# A minibinder on the surface of a bacterial acetyltransferase

The surface this binder covers on a bacterial acetyltransferase centres on an exposed helix. To one side lies a hydrophobic recess bordered by a glycine-rich loop, and to the other a patch of strands with both nonpolar and charged side chains. The binder is a helical protein of 63 residues.

Target sequence: MTFLHLRPGRGAVDQPDLVRIWRRAVDATHDFLAPADRDEIQAKLATDYLPAVTLTVAERAGAPVGFSGVAGDGLEMLFVDPDSRGSGVGTALLEQAITEQGVRRVEVNEQNPAATGFYLHRGFEIVGRSDTDADGRAYPLLRLRLRGSGPLA

Starting binder: QELTEFQEIALILYNWYIDKVGYSEEEAIKLLEKFMKSGDFDDYYKAFKSKAEFIEIVKENRR

Computed backbone of the complex, before any changes:
């Protein structure tokens, strides 16, 4: 039996595994991204994107199978190796981010309804839209916010 | 007609693409085929047993 284990990211030690997971996940779920844009984002992943977030890595049998990246109250990254989809990895990473890292918001590509549905099912709601991604590319984003994220009192 | 939670989510997205983005019904259905086949990440089972069932539900509940 192989248990899921969440741990902090280890910086450069993890980068090859996280870049591989990112590319495999993107190729499986982001067919709307032009190949040149995927290559450009991948080239910046280690230098720009991964260092800008607090990383949590999900492991099975000592091998990374997914990761999250958090900045402030925003979930900036959530990627699961396609061979591990449907096995609780994404849910575990999201729940840890909400409960331990205070995540309340996420942006997801409008052209990725499966990921949007994942968040809607887990208590997020659509609160806005951007015509472009954060780098100005013509990939619209939905802004999601966790329902009831203010204090109850 | 009672919808499952996943069917309600699919309907929310269907209406969003048509009403907020301006997709045709055919374009929205094509984009949502990924949702019908499998969820991203973990535990989106297929919300619908077939494309025909999906089309029936979203068109009946569009109003």

All structures and effects here come from modelling and scoring interfaces by computer, not from experiments.

The binder's first two helices lie against the target helix running from Pro113 to Arg122, and the first also reaches target Glu110 and the strand patch. The binder loop from Asp40 to Tyr44 covers the recess around target Leu78, Val80 and Phe118.

Each mutant is compared with the current lead, initially the starting binder, and its edits carry forward only if it takes over that role. Residues belong to the binder unless marked as the target's.

## The first helix and the loop over the recess

Y17V+D43R scores below the current lead. In the lead, Tyr17 hydrogen-bonds to the backbone of target Glu110, and Asp43 forms a salt bridge with target Arg122. Valine has no hydroxyl for that bond, and arginine would bring like charges together. Either could matter, but the mutant cannot be placed reliably on the target, so its contacts are unknown.

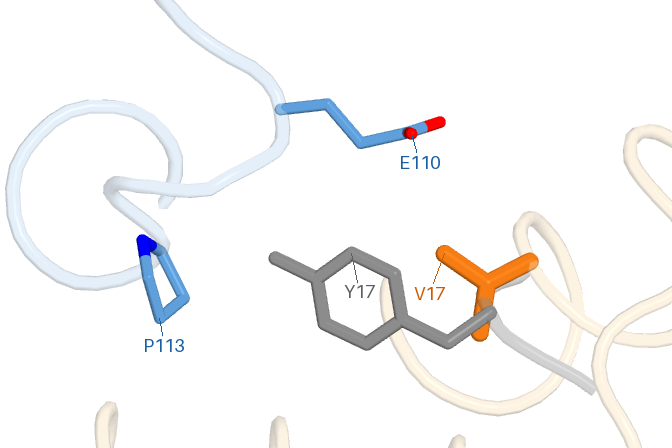
Y17V, with the old side chain in gray, the new one in orange, and target Glu110 and Pro113 in blue. The close-ups each come from a single predicted structure, whose polar contacts are dashed; some don't hold up in repeat predictions, and the text doesn't count them.

Predicted affinity is far lower for I9V+Y23P. Ile9 rests against target Leu120 and His121, whereas Tyr23, in a loop, has no consistent partner on the target. Valine would shorten the reach of position 9, and proline could distort the loop's backbone. Both ideas are tentative because the mutant's position is uncertain.

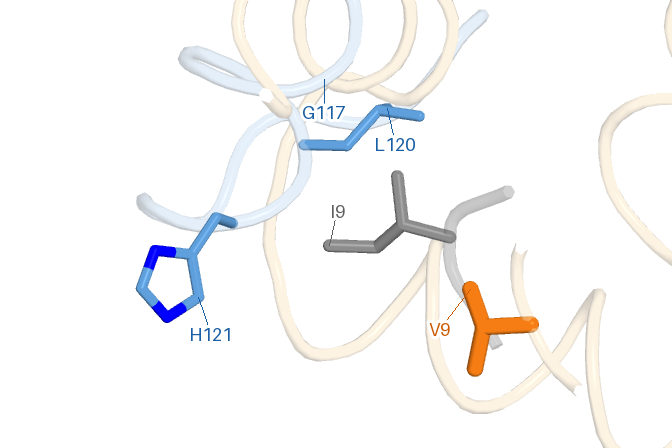
I9V overlaid on the current lead's pose, near target Gly117, Leu120 and His121.

F35V+D42N scores below the lead. Valine keeps the contact of Phe35 with target Pro113 but no longer reaches target Gly117. Asp42 hydrogen-bonds to the target backbone from Gly88 to Thr91 and to the Thr91 side chain, while Asn42 holds none of these bonds. The exposed backbone NH groups at the start of a helix suit a negative carboxylate, which may be why a neutral amide of similar shape does not substitute.

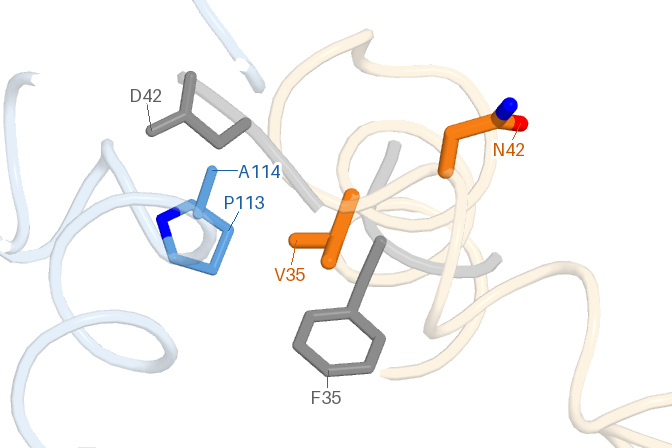
F35V+D42N with target Pro113 and Ala114, the earlier binder overlaid on the mutant's pose.

With S38E+D42K, predicted affinity is lower. Ser38 only grazes target Arg85 and Ala114, so the more obvious suspect is the positive lysine at a site suited to an anion. That would agree with the asparagine mutant, but there is no dependable model of this complex, and Glu38 may contribute.

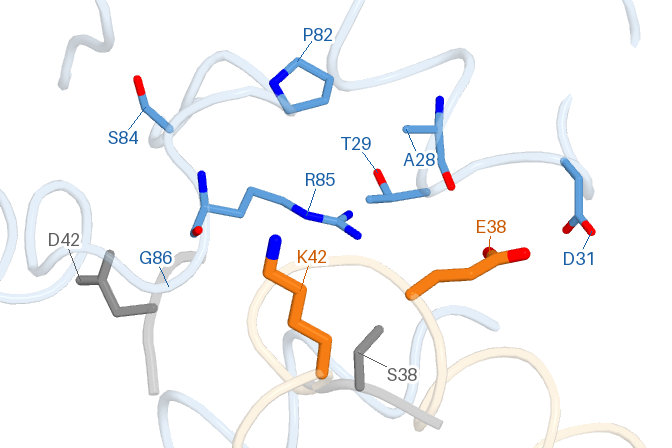
S38E+D42K overlaid on the current lead's pose, near target Thr29, Asp31, Arg85 and Gly86.

## Around the rim of the interface

Y23H+Y44I scores about level with the lead, which stays in place. Neither tyrosine nor histidine at 23 steadily engages the target. Tyr44 lies against target Gly117, Phe118 and His121, and isoleucine gives up those contacts, while Leu31 leaves target Pro113. The packing of Tyr44 apparently adds little.

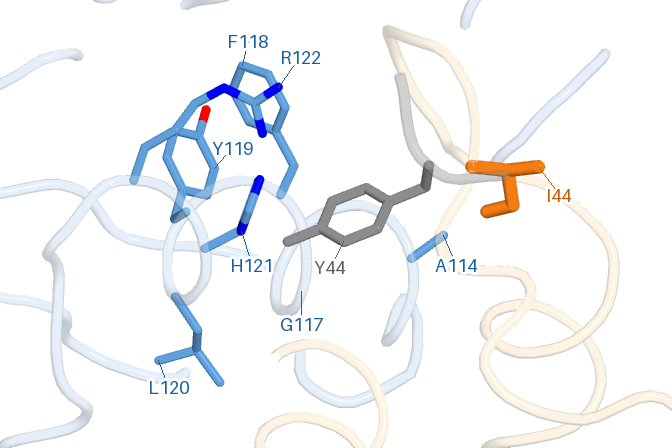
Y44I beside the target helix, including Gly117, Phe118 and His121.

V58I+N61R leaves predicted affinity essentially unchanged and is not kept. Both positions are on the third helix, with no lasting target contact before or after. Elsewhere, Tyr23 gains a hydrogen bond to target Glu110 and Tyr44 loses touch with target Gly117, to no evident net effect.

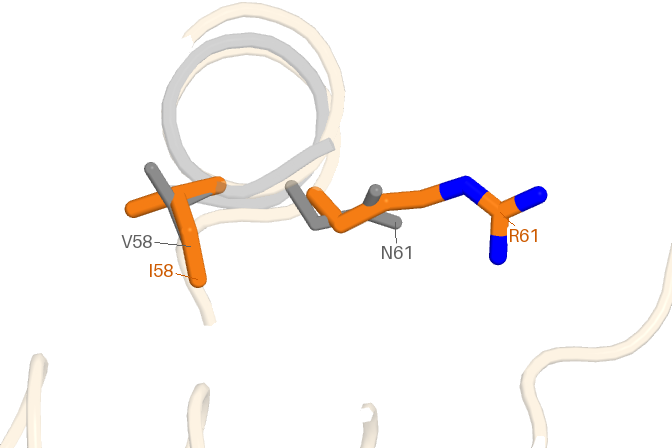
V58I+N61R, with no target residue near enough to draw.

V21Q+D43S scores far below the lead. Val21 sits against target Glu110, and glutamine would put a longer, polar group there. Serine cannot keep the salt bridge from position 43 to target Arg122. The model finds no reliable placement for this mutant, so the size of the drop remains unexplained.

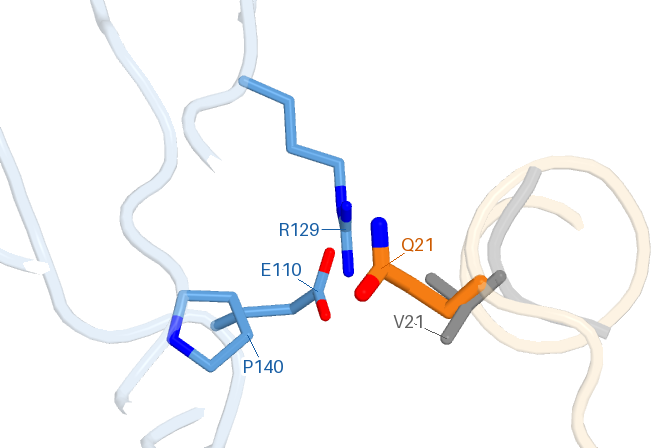
V21Q overlaid on the current lead's pose, near target Glu110, Arg129 and Pro140.

## The target's central helix and the recess beside it

L13I+D40Y scores above the lead. Ile13 touches target Pro113, Thr116 and Leu120, as leucine does. Tyr40 gives up the aspartate's salt bridge to target Arg85, keeps contact with target Thr29, Ala114 and Ala115, and also reaches target Phe118. An aromatic ring plausibly suits this largely nonpolar patch better than a carboxylate.

Other contacts shift too, so the gain cannot be assigned to one edit. Ile9 meets target Gly117, Ile12 meets target Leu120 and Tyr23 hydrogen-bonds to target Glu110, while Leu31 leaves target Gln111 and Pro113. This mutant becomes the current lead.

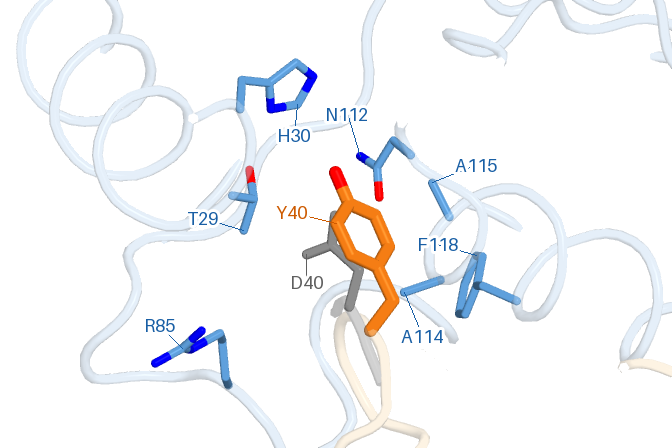
D40Y among target Thr29, Arg85, Ala114, Ala115 and Phe118.

For I9H+I12V, predicted affinity is lower than for the new lead. Val12 still touches target Leu120. His9 stays against target Leu120 and His121 and hydrogen-bonds to their backbone, but loses target Gly117. Leu31 regains its earlier contacts. Burying a polar group means stripping away its water, and the new bonds may not repay that cost.

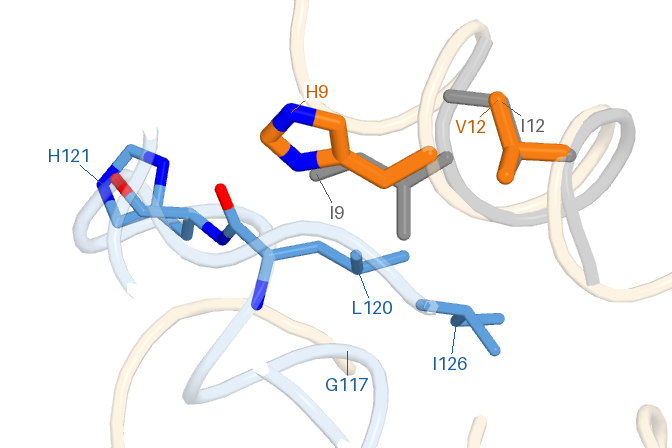
I9H+I12V beside target Gly117, Leu120, His121 and Ile126.

F41I+D43L scores far below the lead. Phe41 fills the recess formed by target Leu78, Val80, Gly90 and Phe118, and its backbone hydrogen-bonds to that of target Gly86. Isoleucine retains only target Phe118. Leu43 trades a salt bridge with target Arg122 and a hydrogen bond to target His121 for nonpolar contact with target Phe118 and His121. An underfilled recess and the lost polar pairings probably both count.

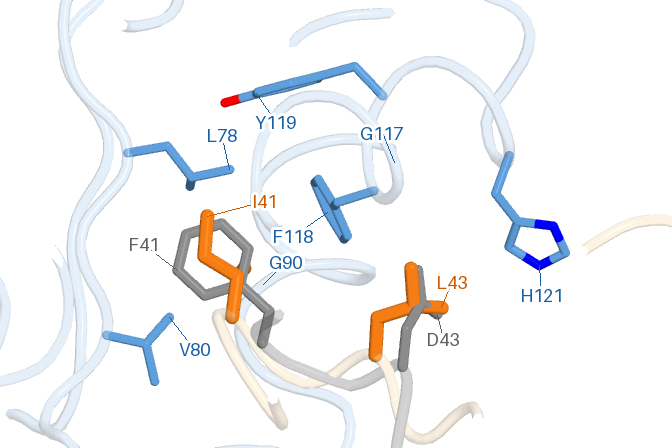
F41I+D43L with target Leu78, Val80, Gly90, Phe118 and His121.

F6E+Y40W has lower predicted affinity. Phe6 leans on target His121, which glutamate hardly reaches, and the hydrogen bond from Asp43 to that histidine also disappears. Of the tyrosine's partners, Trp40 keeps only target Ala114. The larger ring seems to fit this patch less well, although the edit at 6 may share the blame.

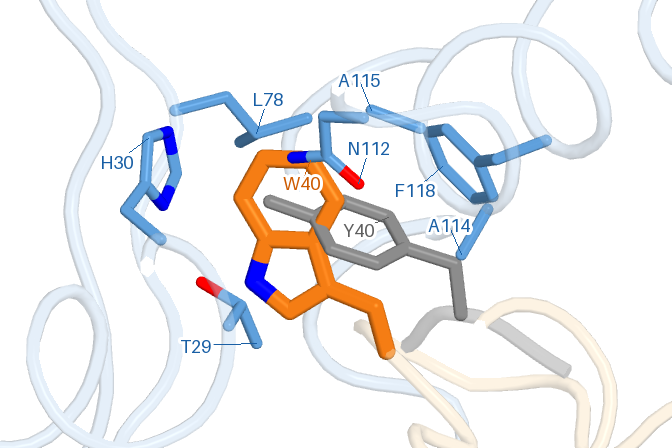
Y40W near target Thr29, Ala114, Ala115 and Phe118.

I9D+F41W comes in far below the lead. Asp9 touches target Leu120 and bonds to the backbone of target His121, but covers less of the helix and brings charge to a previously nonpolar contact. Trp41 meets target Leu78, Ala114 and Phe118 while losing target Val80, Gly90 and the Gly86 backbone bond. Neighbouring Tyr40 loses target Ala114 and Ala115, suggesting that the bulky indole displaces the loop.

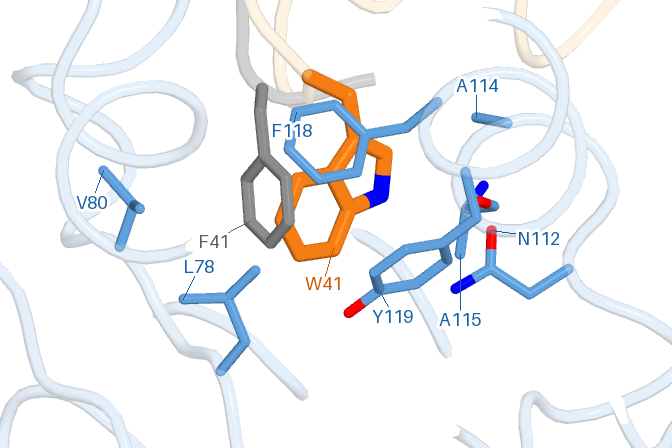
F41W among target Leu78, Val80, Ala114 and Phe118.

## The charged margins and the strand patch

Predicted affinity is lower with E5R+Y17A. Glu5 hydrogen-bonds to target His121 and lies against it, whereas arginine merely brushes it. Alanine removes both the packing and the backbone hydrogen bond between Tyr17 and target Glu110. Each edit removes a polar attachment of the first helix, so either could explain the decline.

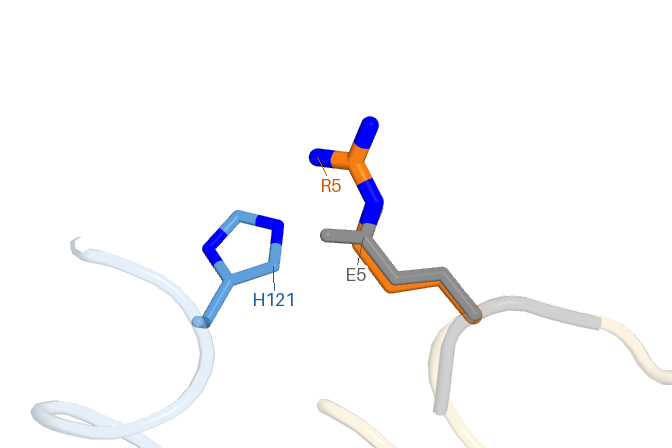
E5R next to target His121.

Y17F+K34E scores far below the lead. Phe17 still lies against target Glu110 but lacks the hydroxyl that bonds to its backbone. On the second helix, the salt bridge from Lys34 to target Asp31 gives way to a close pair of negative charges. Repulsion on top of a lost hydrogen bond is a reasonable explanation, though their shares cannot be separated.

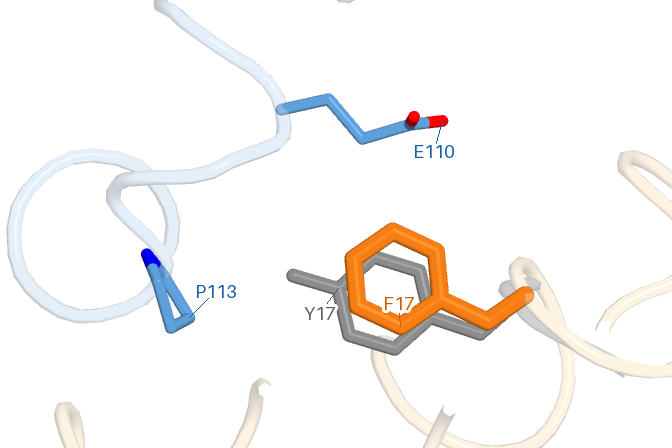
Y17F with target Glu110 and Pro113.

W16F+Y44E scores far above the lead. Phe16 keeps the tryptophan's contacts with target Ile126 and Leu142 but not Gly128, and Tyr17 loses its packing against target Glu110. Tyr44, which in this lead only skims target Arg85 and Gly86, becomes a glutamate that forms a salt bridge with that arginine. Target Arg85 thus regains the kind of acidic partner that D40Y removed. This is a plausible source of the gain, though the smaller ring at 16 may also help. Both edits pass into the current lead.

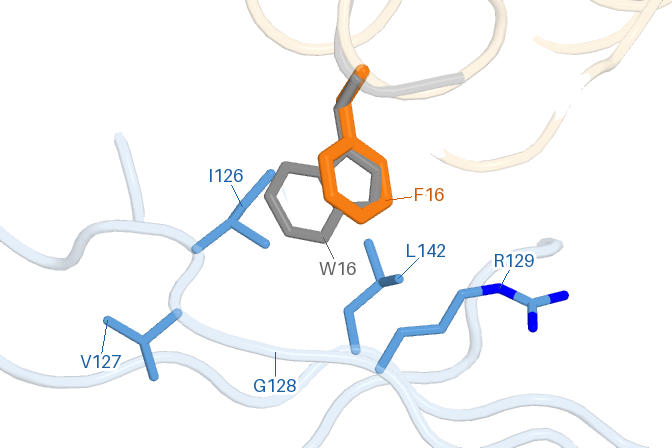
W16F beside target Ile126, Gly128, Arg129 and Leu142.

## Around target Pro113 and Ala114

F35A+G39N has lower predicted affinity than this lead. Ala35 still touches target Pro113 and Ala114, with much less side chain to bury, and position 39 remains at the fringe near target Arg85. Tyr40 loses target Phe118, and Tyr45 loses a hydrogen bond to the backbone of target Ala114. New hydrogen bonds from Tyr40 to target Asn112 and from Asp42 to the backbone of target Val89 apparently do not compensate. Removing either the ring or the flexible glycine may reshape the loop.

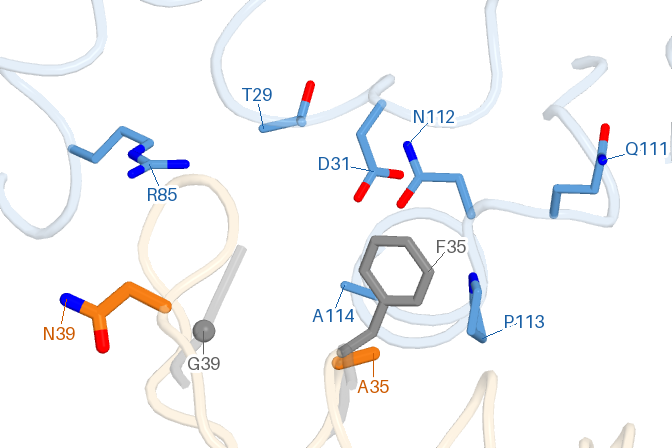
F35A+G39N near target Arg85, Asn112, Pro113 and Ala114.

Y17R+V21F scores far below the lead. Here Tyr17 bonds to the backbone of target Glu110 and rests on target Pro113, while Val21 fits against target Glu110 and Arg129. Arginine would lose the ring's fit, and phenylalanine might crowd a site suited to valine. Without a trustworthy placement of the mutant, these remain guesses.

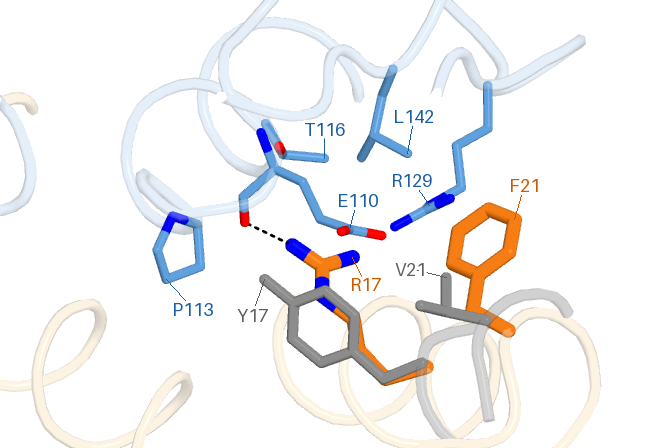
Y17R+V21F with target Glu110, Pro113, Thr116, Arg129 and Leu142.

For Y40D+E44Y, which restores the starting residues at both positions, predicted affinity is far lower. Asp40 touches only target Thr29, losing target Ala114, Ala115 and Phe118. Tyr44 makes no stable contact, so neither position pairs with target Arg85. Ile13, Asp42 and Tyr45 also lose interactions. The result supports the value of Tyr40 and Glu44 together without ranking one over the other.

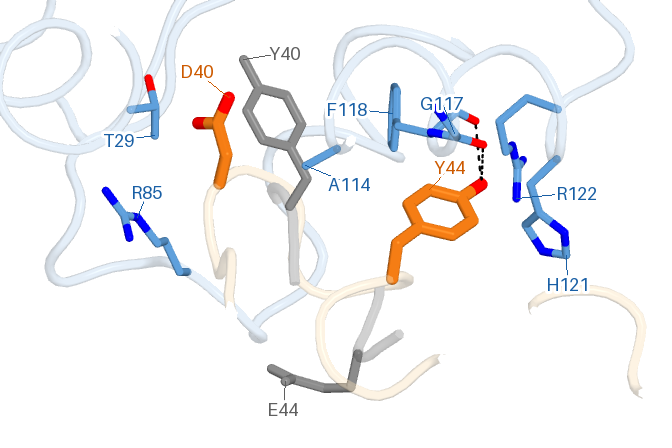
Y40D+E44Y near target Thr29, Arg85, Ala114 and Phe118.

## The whole interface

The best design overall carries L13I+W16F+D40Y+Y44E. It scores far above the starting binder, and its interface is predicted with confidence.

Final binder: QELTEFQEIALIIYNFYIDKVGYSEEEAIKLLEKFMKSGYFDDEYKAFKSKAEFIEIVKENRR

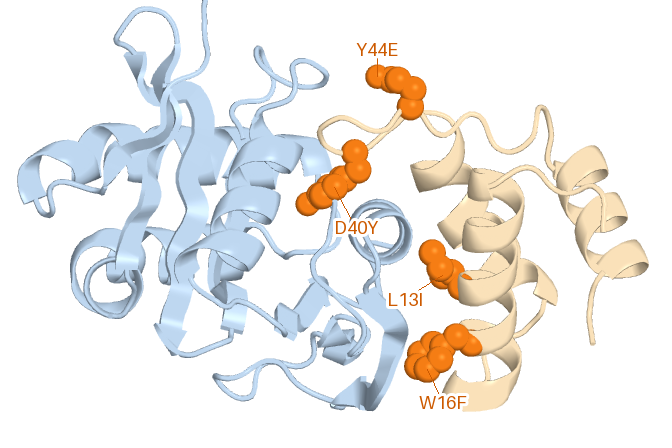
The final complex, with the target in pale blue, the binder in pale orange and the side chains that differ from the start as orange spheres.

Because every mutant carries paired edits, preferences at single positions are inferences. In the binder's loop, the predictions favor Tyr40 across target Ala114, Ala115 and Phe118, with Phe41 in the hydrophobic recess. Acidic residues follow: Asp42 at the helix start near target Gly90 and Thr91, Asp43 facing target Arg122, and Glu44 facing target Arg85.

Along the binder's helices, they favor nonpolar side chains against the target's central helix and strands, namely Phe6, Ile9, Ile13, Phe16, a compact Val21 and Phe35. Polar groups belong where they have a specific partner: Glu5 with target His121, the Tyr17 hydroxyl with the backbone of target Glu110, and Lys34 with target Asp31. Positions 58 and 61 appear to matter little.

The predictions argue against tryptophan at 40 or 41, smaller side chains at 35 or 41, and a shorter or polar residue at 9. They also disfavor replacing Tyr17, reversing the charge at 34, or giving up the carboxylate at 42 or 43.